The binder, an antibody Fv, covers a mostly helical surface of a Paenibacillus exonuclease. Histidines, leucines and glutamines line much of this surface, and charged side chains cluster toward one side.

Target: MNIHHLVHCSQLKTGLLEIACLLDDDEQYTRPMAVRDLKKLIEQAVLLESACQGERCPVCHRMHECGH

Starting design: VH: QVQLVQSGAEVKKPGSSVKVSCKASGGTFSNYYIIWVRQAPGQGLEWMGRILVLAGVTNYAQKFQGRVTITADKSTTTAYMELSSLRSEDTAVYYCARQPVGFVLSSIVDWGQGTLVTVSS VL: DIQMTQSPSTLSASVGDRVTITCRASQSIYSYLAWYQQKPGKAPKLLIYKAKYLQSGVPSRFSGSGSGTEFTLTISSLQPDDFATYYCQQDDDTPYTFGQGTKLEIK

The predicted pose of the binder on its target:
Amino acid sequence: MNIHHLVHCSQLKTGLLEIACLLDDDEQYTRPMAVRDLKKLIEQAVLLESACQGERCPVCHRMHECGH
Amino acid sequence: QVQLVQSGAEVKKPGSSVKVSCKASGGTFSNYYIIWVRQAPGQGLEWMGRILVLAGVTNYAQKFQGRVTITADKSTTTAYMELSSLRSEDTAVYYCARQPVGFVLSSIVDWGQGTLVTVSS
Amino acid sequence: DIQMTQSPSTLSASVGDRVTITCRASQSIYSYLAWYQQKPGKAPKLLIYKAKYLQSGVPSRFSGSGSGTEFTLTISSLQPDDFATYYCQQDDDTPYTFGQGTKLEIK
Repeated sequence: MNIHHLVHCSQLKTGLLEIACLLDDDEQYTRPMAVRDLKKLIEQAVLLESACQGERCPVCHRMHECGH
Repeated sequence: QVQLVQSGAEVKKPGSSVKVSCKASGGTFSNYYIIWVRQAPGQGLEWMGRILVLAGVTNYAQKFQGRVTITADKSTTTAYMELSSLRSEDTAVYYCARQPVGFVLSSIVDWGQGTLVTVSS
Repeated sequence: DIQMTQSPSTLSASVGDRVTITCRASQSIYSYLAWYQQKPGKAPKLLIYKAKYLQSGVPSRFSGSGSGTEFTLTISSLQPDDFATYYCQQDDDTPYTFGQGTKLEIK
């Protein structure tokens, strides 16, 4: 398991927690703002998946593209 | 503290290429975008492009597409910006900067000192 | 590309004044706006991110507001250290364009 990929995953998790806190705490944080933030995090997650190419995937244990 | 240290000033002839380096020290490297911004003398800031270091994925402003190449070397924690087919209007200070990936509450927080590239005959 | 328009282009003010700089986007950028301060010969310095959040180490006299297409930077009581050029930047969609800048000068 690549520790740099784990750091990236942890930063994505922090982004999700930030959205949750904004939804809880900030009356000016609207649904469209939250959807936009989620789309940006999803795009970064997709890029992280492509960076698994050529490495053993921790989920499917294959030496190729991670499709999860 | 994170420091971004750029290579020294360069004087180039029209039609040539320049490659500016940006070394990151004091912190992690792979979990950032490295961003390149330039500023012509007396002018405003112009976003050129970025690289997501971990994935090696780049985005370039359309104006520079085909002339700019942004790369990163994880083993030396150094990013590079190469600009080809130089013209006099490419005379500018070139900055590298970094922005964390993954966070929602973030922006560009660390800037290099800038590299002056002068394009003249 | 998303165009960012700042106003005014130049602002003359005195120490102690309250000043407001505005930034308009050509389309909604939600809250994806940052404000930077730049002094001659120096790299830009982040002041405000995500439209309204103050960067660590930035004096509380700086504040930001707005969403969608209209944004403001306010300095509540101008200090000598605040005479500089200010830029907004959208970071909603690439290329992450800057406004043309607002030069804040001593009056």

All structures and binding outcomes here are computed, not measured. Numbering runs sequentially along each chain. Binder residues are labelled heavy or light, and the rest are the target's. Each step is compared with the reference, the best design so far.

## Step 1: Heavy 52 and light 31

Q: Heavy Leu52 rests against Leu47, and light Ser31 grazes Met33. What do heavy L52I and light S31A do to the strength of the complex?

A: They are predicted to strengthen it, and both enter the reference. Heavy Ile52 only brushes Leu47 and light Ala31 makes no lasting contact, but heavy Tyr33 gains a hydrogen bond to Gln44. The benefit may be indirect, and neither swap can claim it alone.

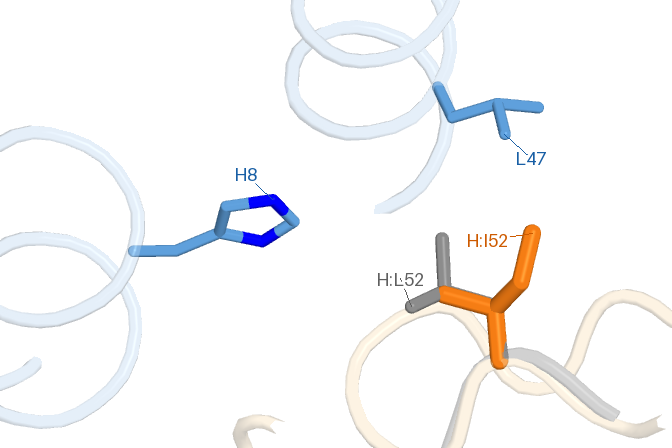
Heavy L52I near His8 and Leu47, with the old side chain gray, the new one orange and target residues blue. Throughout, dashed lines are the polar contacts of just the one model drawn; the text goes by what most predictions agree on, which may be fewer bonds.

## Step 2: Heavy 31

Q: Heavy Asn31 hydrogen-bonds to the His4 backbone and touches Val7. Does heavy N31F improve recognition of the target?

A: No, predicted recognition worsens. The ring lies against His4 and Val7 but cannot replace the backbone bond, which probably matters more.

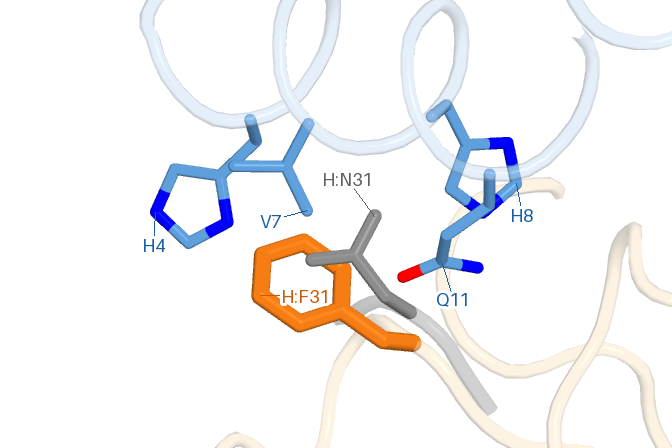
Heavy N31F beside His4, Val7, His8 and Gln11.

## Step 3: Heavy 54 and 102

Q: Heavy Leu54 nestles against His4, His5 and His8, while the heavy Gly102 backbone bonds to Gln44. If I may ask, do heavy L54Q and G102S reduce the binder's hold?

A: Yes, the predicted hold is greatly reduced. No reliable pose emerges, so contacts cannot tell us which swap is responsible.

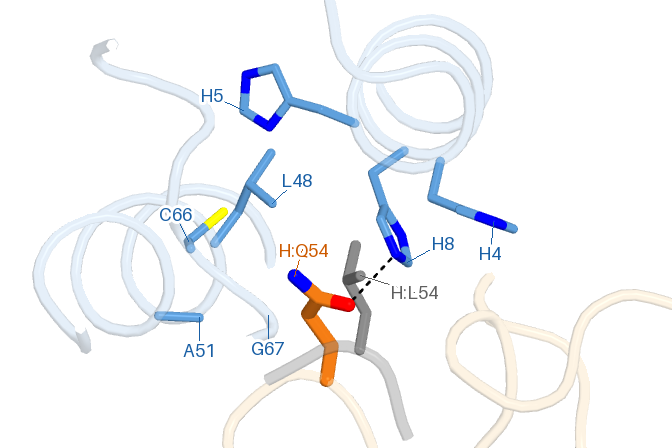
Heavy L54Q with His4, His5, His8 and Leu48.

## Step 4: Heavy 105

Q: Heavy Leu105 leans on Glu18 and bonds to it through its backbone. Can heavy L105E be regarded as beneficial for engagement?

A: No, it is predicted to be very detrimental. The glutamate makes no stable contact, and the heavy chain's bonds shift, with heavy Tyr33 releasing Gln44. Repulsion from Glu18 may add to the cost of losing leucine's fit.

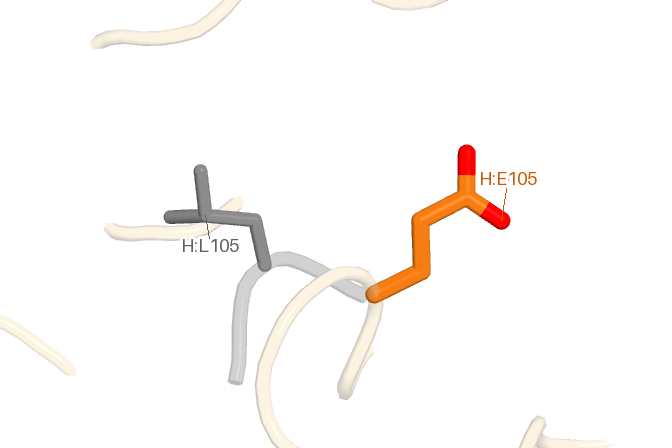
Heavy L105E, with the old binder laid onto the new pose and no target residue near enough to draw.

## Step 5: Heavy 33

Q: Heavy Tyr33 hydrogen-bonds to Gln44. I'm curious: does heavy Y33D leave the target bound more firmly than the reference does?

A: No, less firmly in the model. Aspartate, probably too short to reach Gln44, finds no regular partner, and the packing around His4 rearranges.

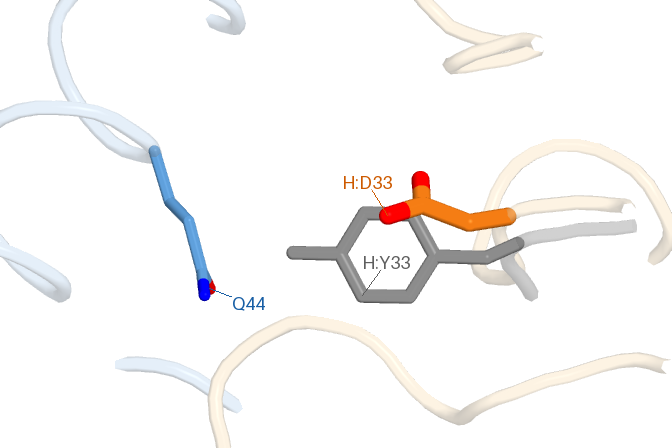
Heavy Y33D and Gln44.

## Step 6: Heavy 105 and light 93

Q: Heavy Leu105 contacts Glu18, and light Asp93 skims Arg36 and Lys40. Would heavy L105R with light D93Y make the binder better?

A: Probably not; the prediction looks far worse. Arginine might seem a natural partner for Glu18, but the pair yields no dependable pose to explain the result.

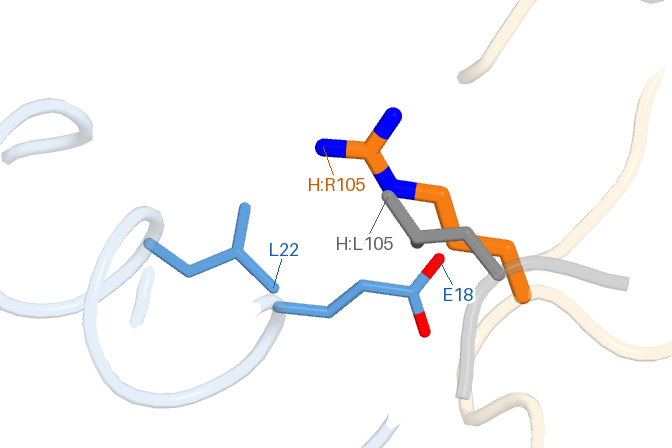
Heavy L105R near Glu18 and Leu22.

## Step 7: Heavy 105

Q: Heavy Leu105 both packs against and bonds to Glu18. What does heavy L105V do to the strength of the complex?

A: It weakens the modelled complex sharply. Valine makes no lasting contact, and heavy Tyr33 and Gly102 both lose their bonds to Gln44. Since valine is also hydrophobic, leucine's length and shape seem to be what seat this loop.

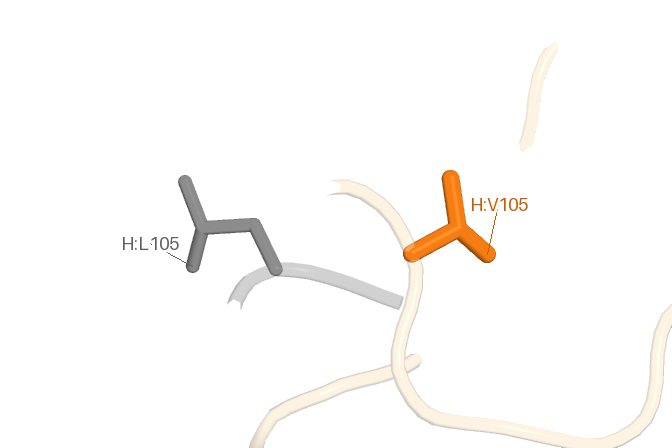
Heavy L105V, with the old binder overlaid on the new pose and no target residue within drawing range.

## Step 8: Heavy 54 and 101

Q: Heavy Leu54 covers His4, His5 and His8, while heavy Val101 touches His8 and makes a backbone bond to Gln11. Do heavy L54T and V101G improve recognition?

A: No, computed recognition is much worse. Threonine keeps only His8, and glycine merely grazes Gln11 and Gln44. Shrinking both side chains likely removes too much packing.

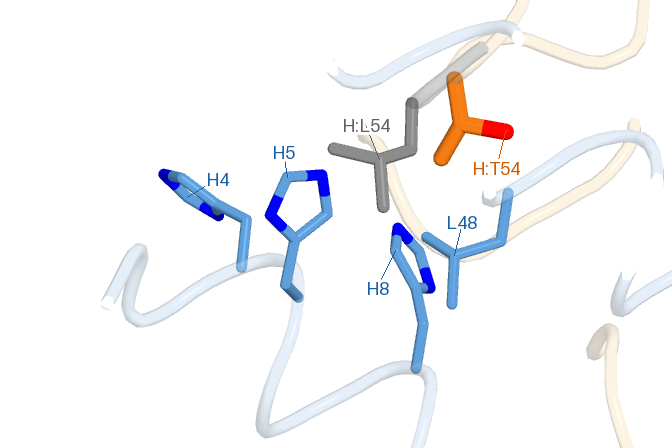
Heavy L54T among His4, His5, His8 and Leu48.

## Step 9: Light 52

Q: Light Lys52 forms a salt bridge with Asp26. If you don't mind my asking, does light K52H loosen the hold?

A: Yes, the expected hold is reduced. Histidine only brushes Asp26 and Gln28, probably because it is shorter and mostly uncharged.

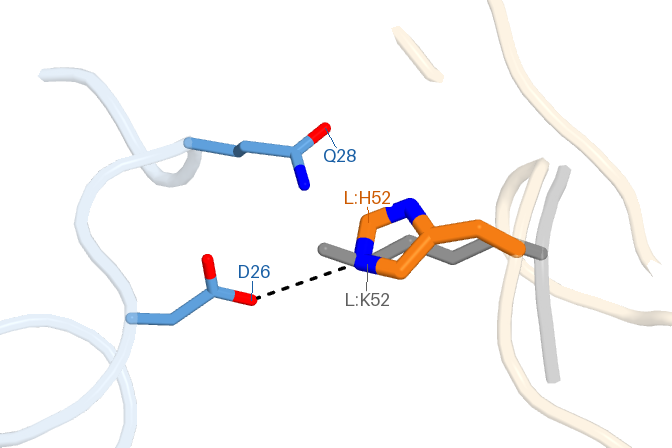
Light K52H near Asp26 and Gln28.

## Step 10: Heavy 31 and 102

Q: Heavy Asn31 bonds to the His4 backbone, and heavy Gly102 to Gln44. Can heavy N31W with G102N be considered beneficial?

A: No, the pair is predicted to be highly detrimental. Tryptophan bonds to His4, though not its backbone, and touches Val7 and His8. The new asparagine makes only glancing contacts, and heavy Val101 loses its Gln11 bond. Crowding at either site could be responsible.

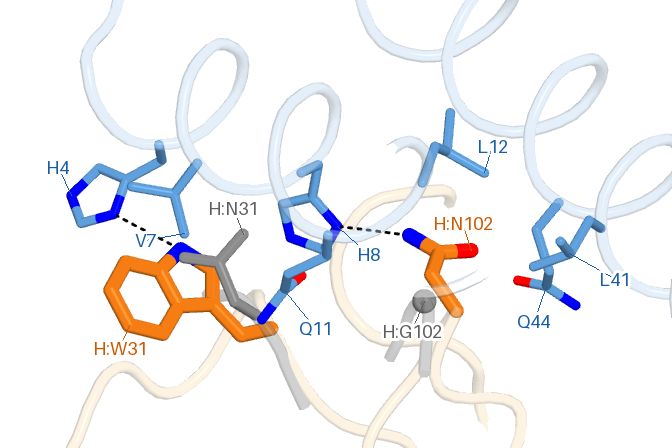
Heavy N31W and G102N with His4, Val7, His8, Gln11 and Gln44.

## Step 11: Light 30 and 32

Q: Light Tyr30 lies on Pro32 and Arg36, while light Tyr32 lies on Arg36 and Lys40 and bonds to Asp37. I wonder, do light Y30R and Y32L leave the target bound more firmly?

A: No, far less firmly by prediction, and the pose is uncertain. Losing both rings, or placing a positive charge near Arg36, might be the cause.

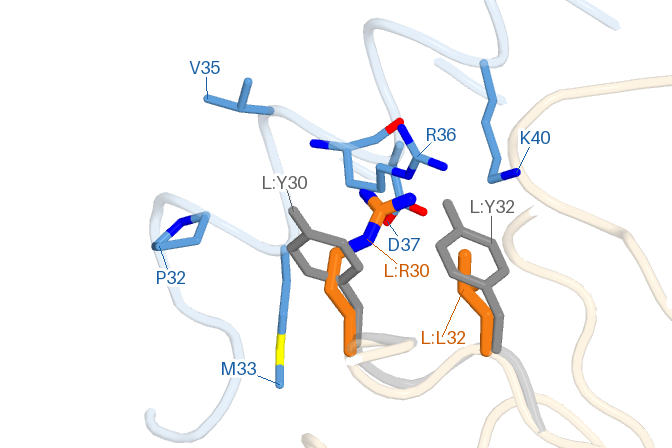
Light Y30R and Y32L laid onto the earlier pose, near Pro32, Arg36, Asp37 and Lys40.

## Step 12: Heavy 103

Q: Heavy Phe103 sits against Gln11 and Thr14. Would heavy F103L make the binder better?

A: Probably not; it looks worse in the model. Leucine touches the same residues, so the contacts leave this unexplained, though a flat ring may cover them better.

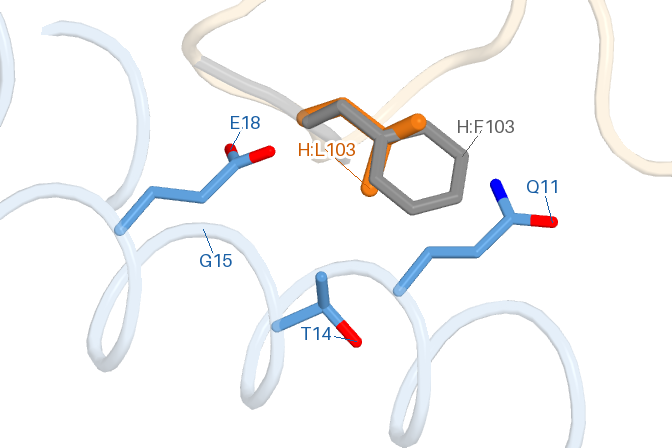
Heavy F103L beside Gln11, Thr14, Gly15 and Glu18.

## Step 13: Heavy 102 and 103

Q: Heavy Gly102 bonds to Gln44, and heavy Phe103 covers Gln11 and Thr14. What do heavy G102D and F103H do to the complex's strength?

A: They are expected to weaken it greatly. Aspartate only skims the surface, histidine makes no consistent contact, and neighbouring heavy Val101 loses its Gln11 bond. Together, these polar side chains probably unseat the loop.

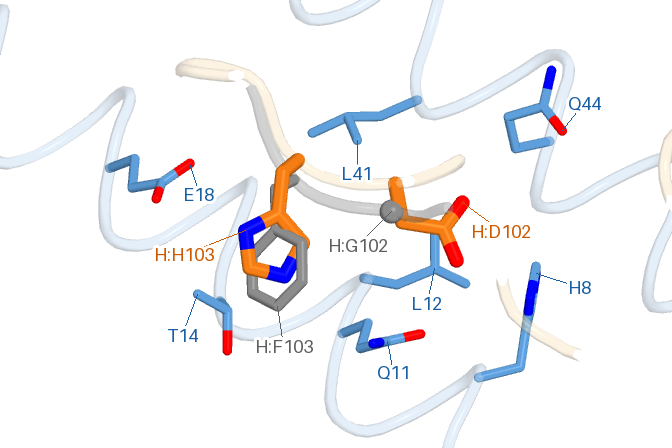
Heavy G102D and F103H with Gln11, Thr14, Leu41 and Gln44.

## Step 14: Heavy 31 and 52

Q: Heavy Asn31 bonds to the His4 backbone, and heavy Ile52 brushes Leu47. Do heavy N31Y and I52V improve recognition?

A: No, modelled recognition worsens. Valine packs against Leu47, and tyrosine bonds to His4 and reaches Val7 and Gln11, but heavy Ser30 and Leu54 lose His4. As with the other rings at heavy 31, the bond to the target's backbone disappears, which may contribute.

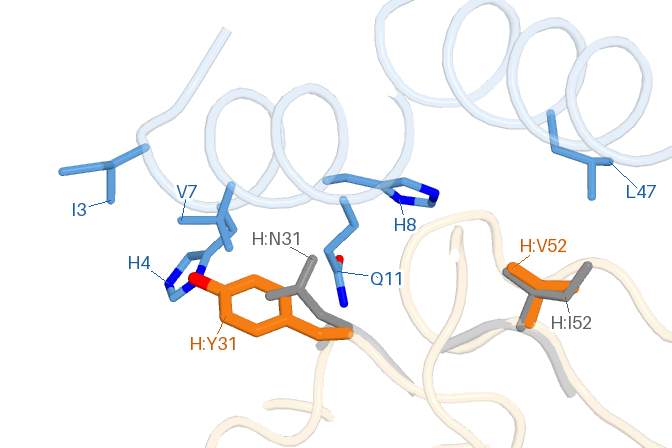
Heavy N31Y and I52V with His4, Val7, Gln11 and Leu47.

## Step 15: Heavy 55

Q: Heavy Ala55 grazes Leu47 and Ala51. May I ask whether heavy A55Y reduces the binder's hold?

A: No, the predicted hold becomes firmer, and the swap joins the reference. Tyrosine packs against His5, His8, Leu47, Leu48 and Ala51 and hydrogen-bonds to His8, while light Lys52 gains a bond to Gln28. The ring likely fills a partly hydrophobic space that alanine leaves empty.

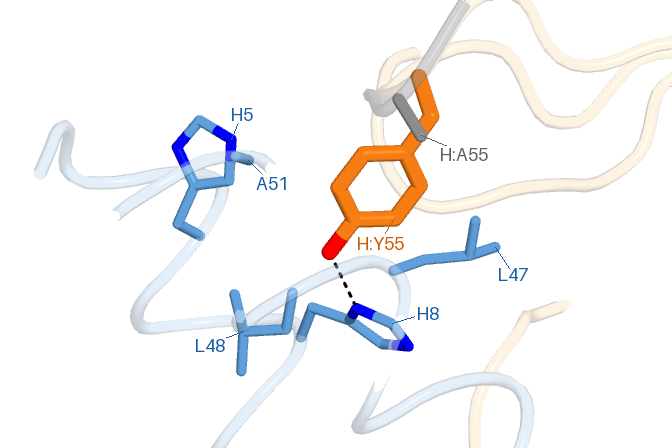
Heavy A55Y among His5, His8, Leu47, Leu48 and Ala51.

## Step 16: Light 32 and 91

Q: Light Tyr32 contacts Arg36, Asp37 and Lys40, and light Asp91 just reaches Lys40. Can light Y32P with D91Y be regarded as beneficial?

A: No, the pair is computed to be severely detrimental. Proline makes no lasting contact, and the new tyrosine only grazes Lys40. The lost ring and Asp37 bond probably matter, though removing an acid near Lys40 could too.

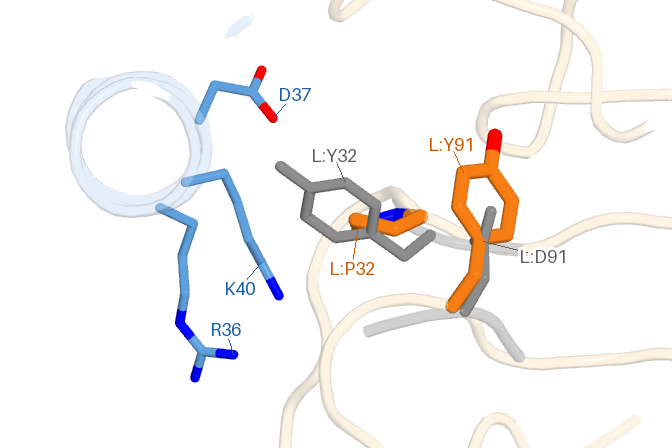
Light Y32P and D91Y near Arg36, Asp37 and Lys40.

## What this target wants

The best design is that of step 15, carrying heavy L52I, heavy A55Y and light S31A. It is predicted to bind far better than the start, with moderate confidence in the modelled interface.

Final design: VH: QVQLVQSGAEVKKPGSSVKVSCKASGGTFSNYYIIWVRQAPGQGLEWMGRIIVLYGVTNYAQKFQGRVTITADKSTTTAYMELSSLRSEDTAVYYCARQPVGFVLSSIVDWGQGTLVTVSS VL: DIQMTQSPSTLSASVGDRVTITCRASQSIYAYLAWYQQKPGKAPKLLIYKAKYLQSGVPSRFSGSGSGTEFTLTISSLQPDDFATYYCQQDDDTPYTFGQGTKLEIK

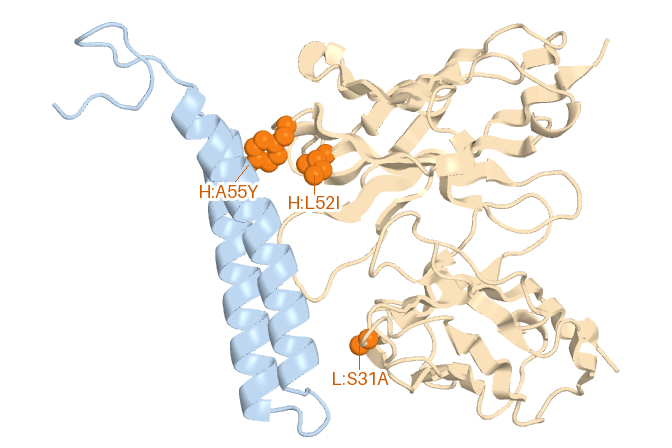
The final complex, with the target pale blue, the binder pale orange and side chains that differ from the start as orange spheres.

Around the histidines and Leu47, the predictions favor tyrosine at heavy 55 and leucine at heavy 54 for packing, and small, polar heavy Asn31 for the His4 backbone. Heavy Tyr33 supplies the reach to Gln44.

In the middle, they favor keeping the hydrophobic loop from heavy Val101 to Leu105, whose backbone bonds to Gln11, Gln44 and Glu18. Phenylalanine is preferred at heavy 103 and leucine at heavy 105. Heavy Gly102 seems worth keeping, although it is never swapped alone.

On the charged side, the favored design lays light Tyr30 and Tyr32 against Arg36 and matches charges: light Lys50 with Asp37, light Lys52 with Asp26, and light Asp92 with Arg36 and Lys40.

The predictions argue against rings at heavy 31, polar or smaller replacements in the central loop, and giving up established hydrogen bonds or salt bridges. They favor adding bulk where a small residue, like heavy Ala55, leaves target surface uncovered.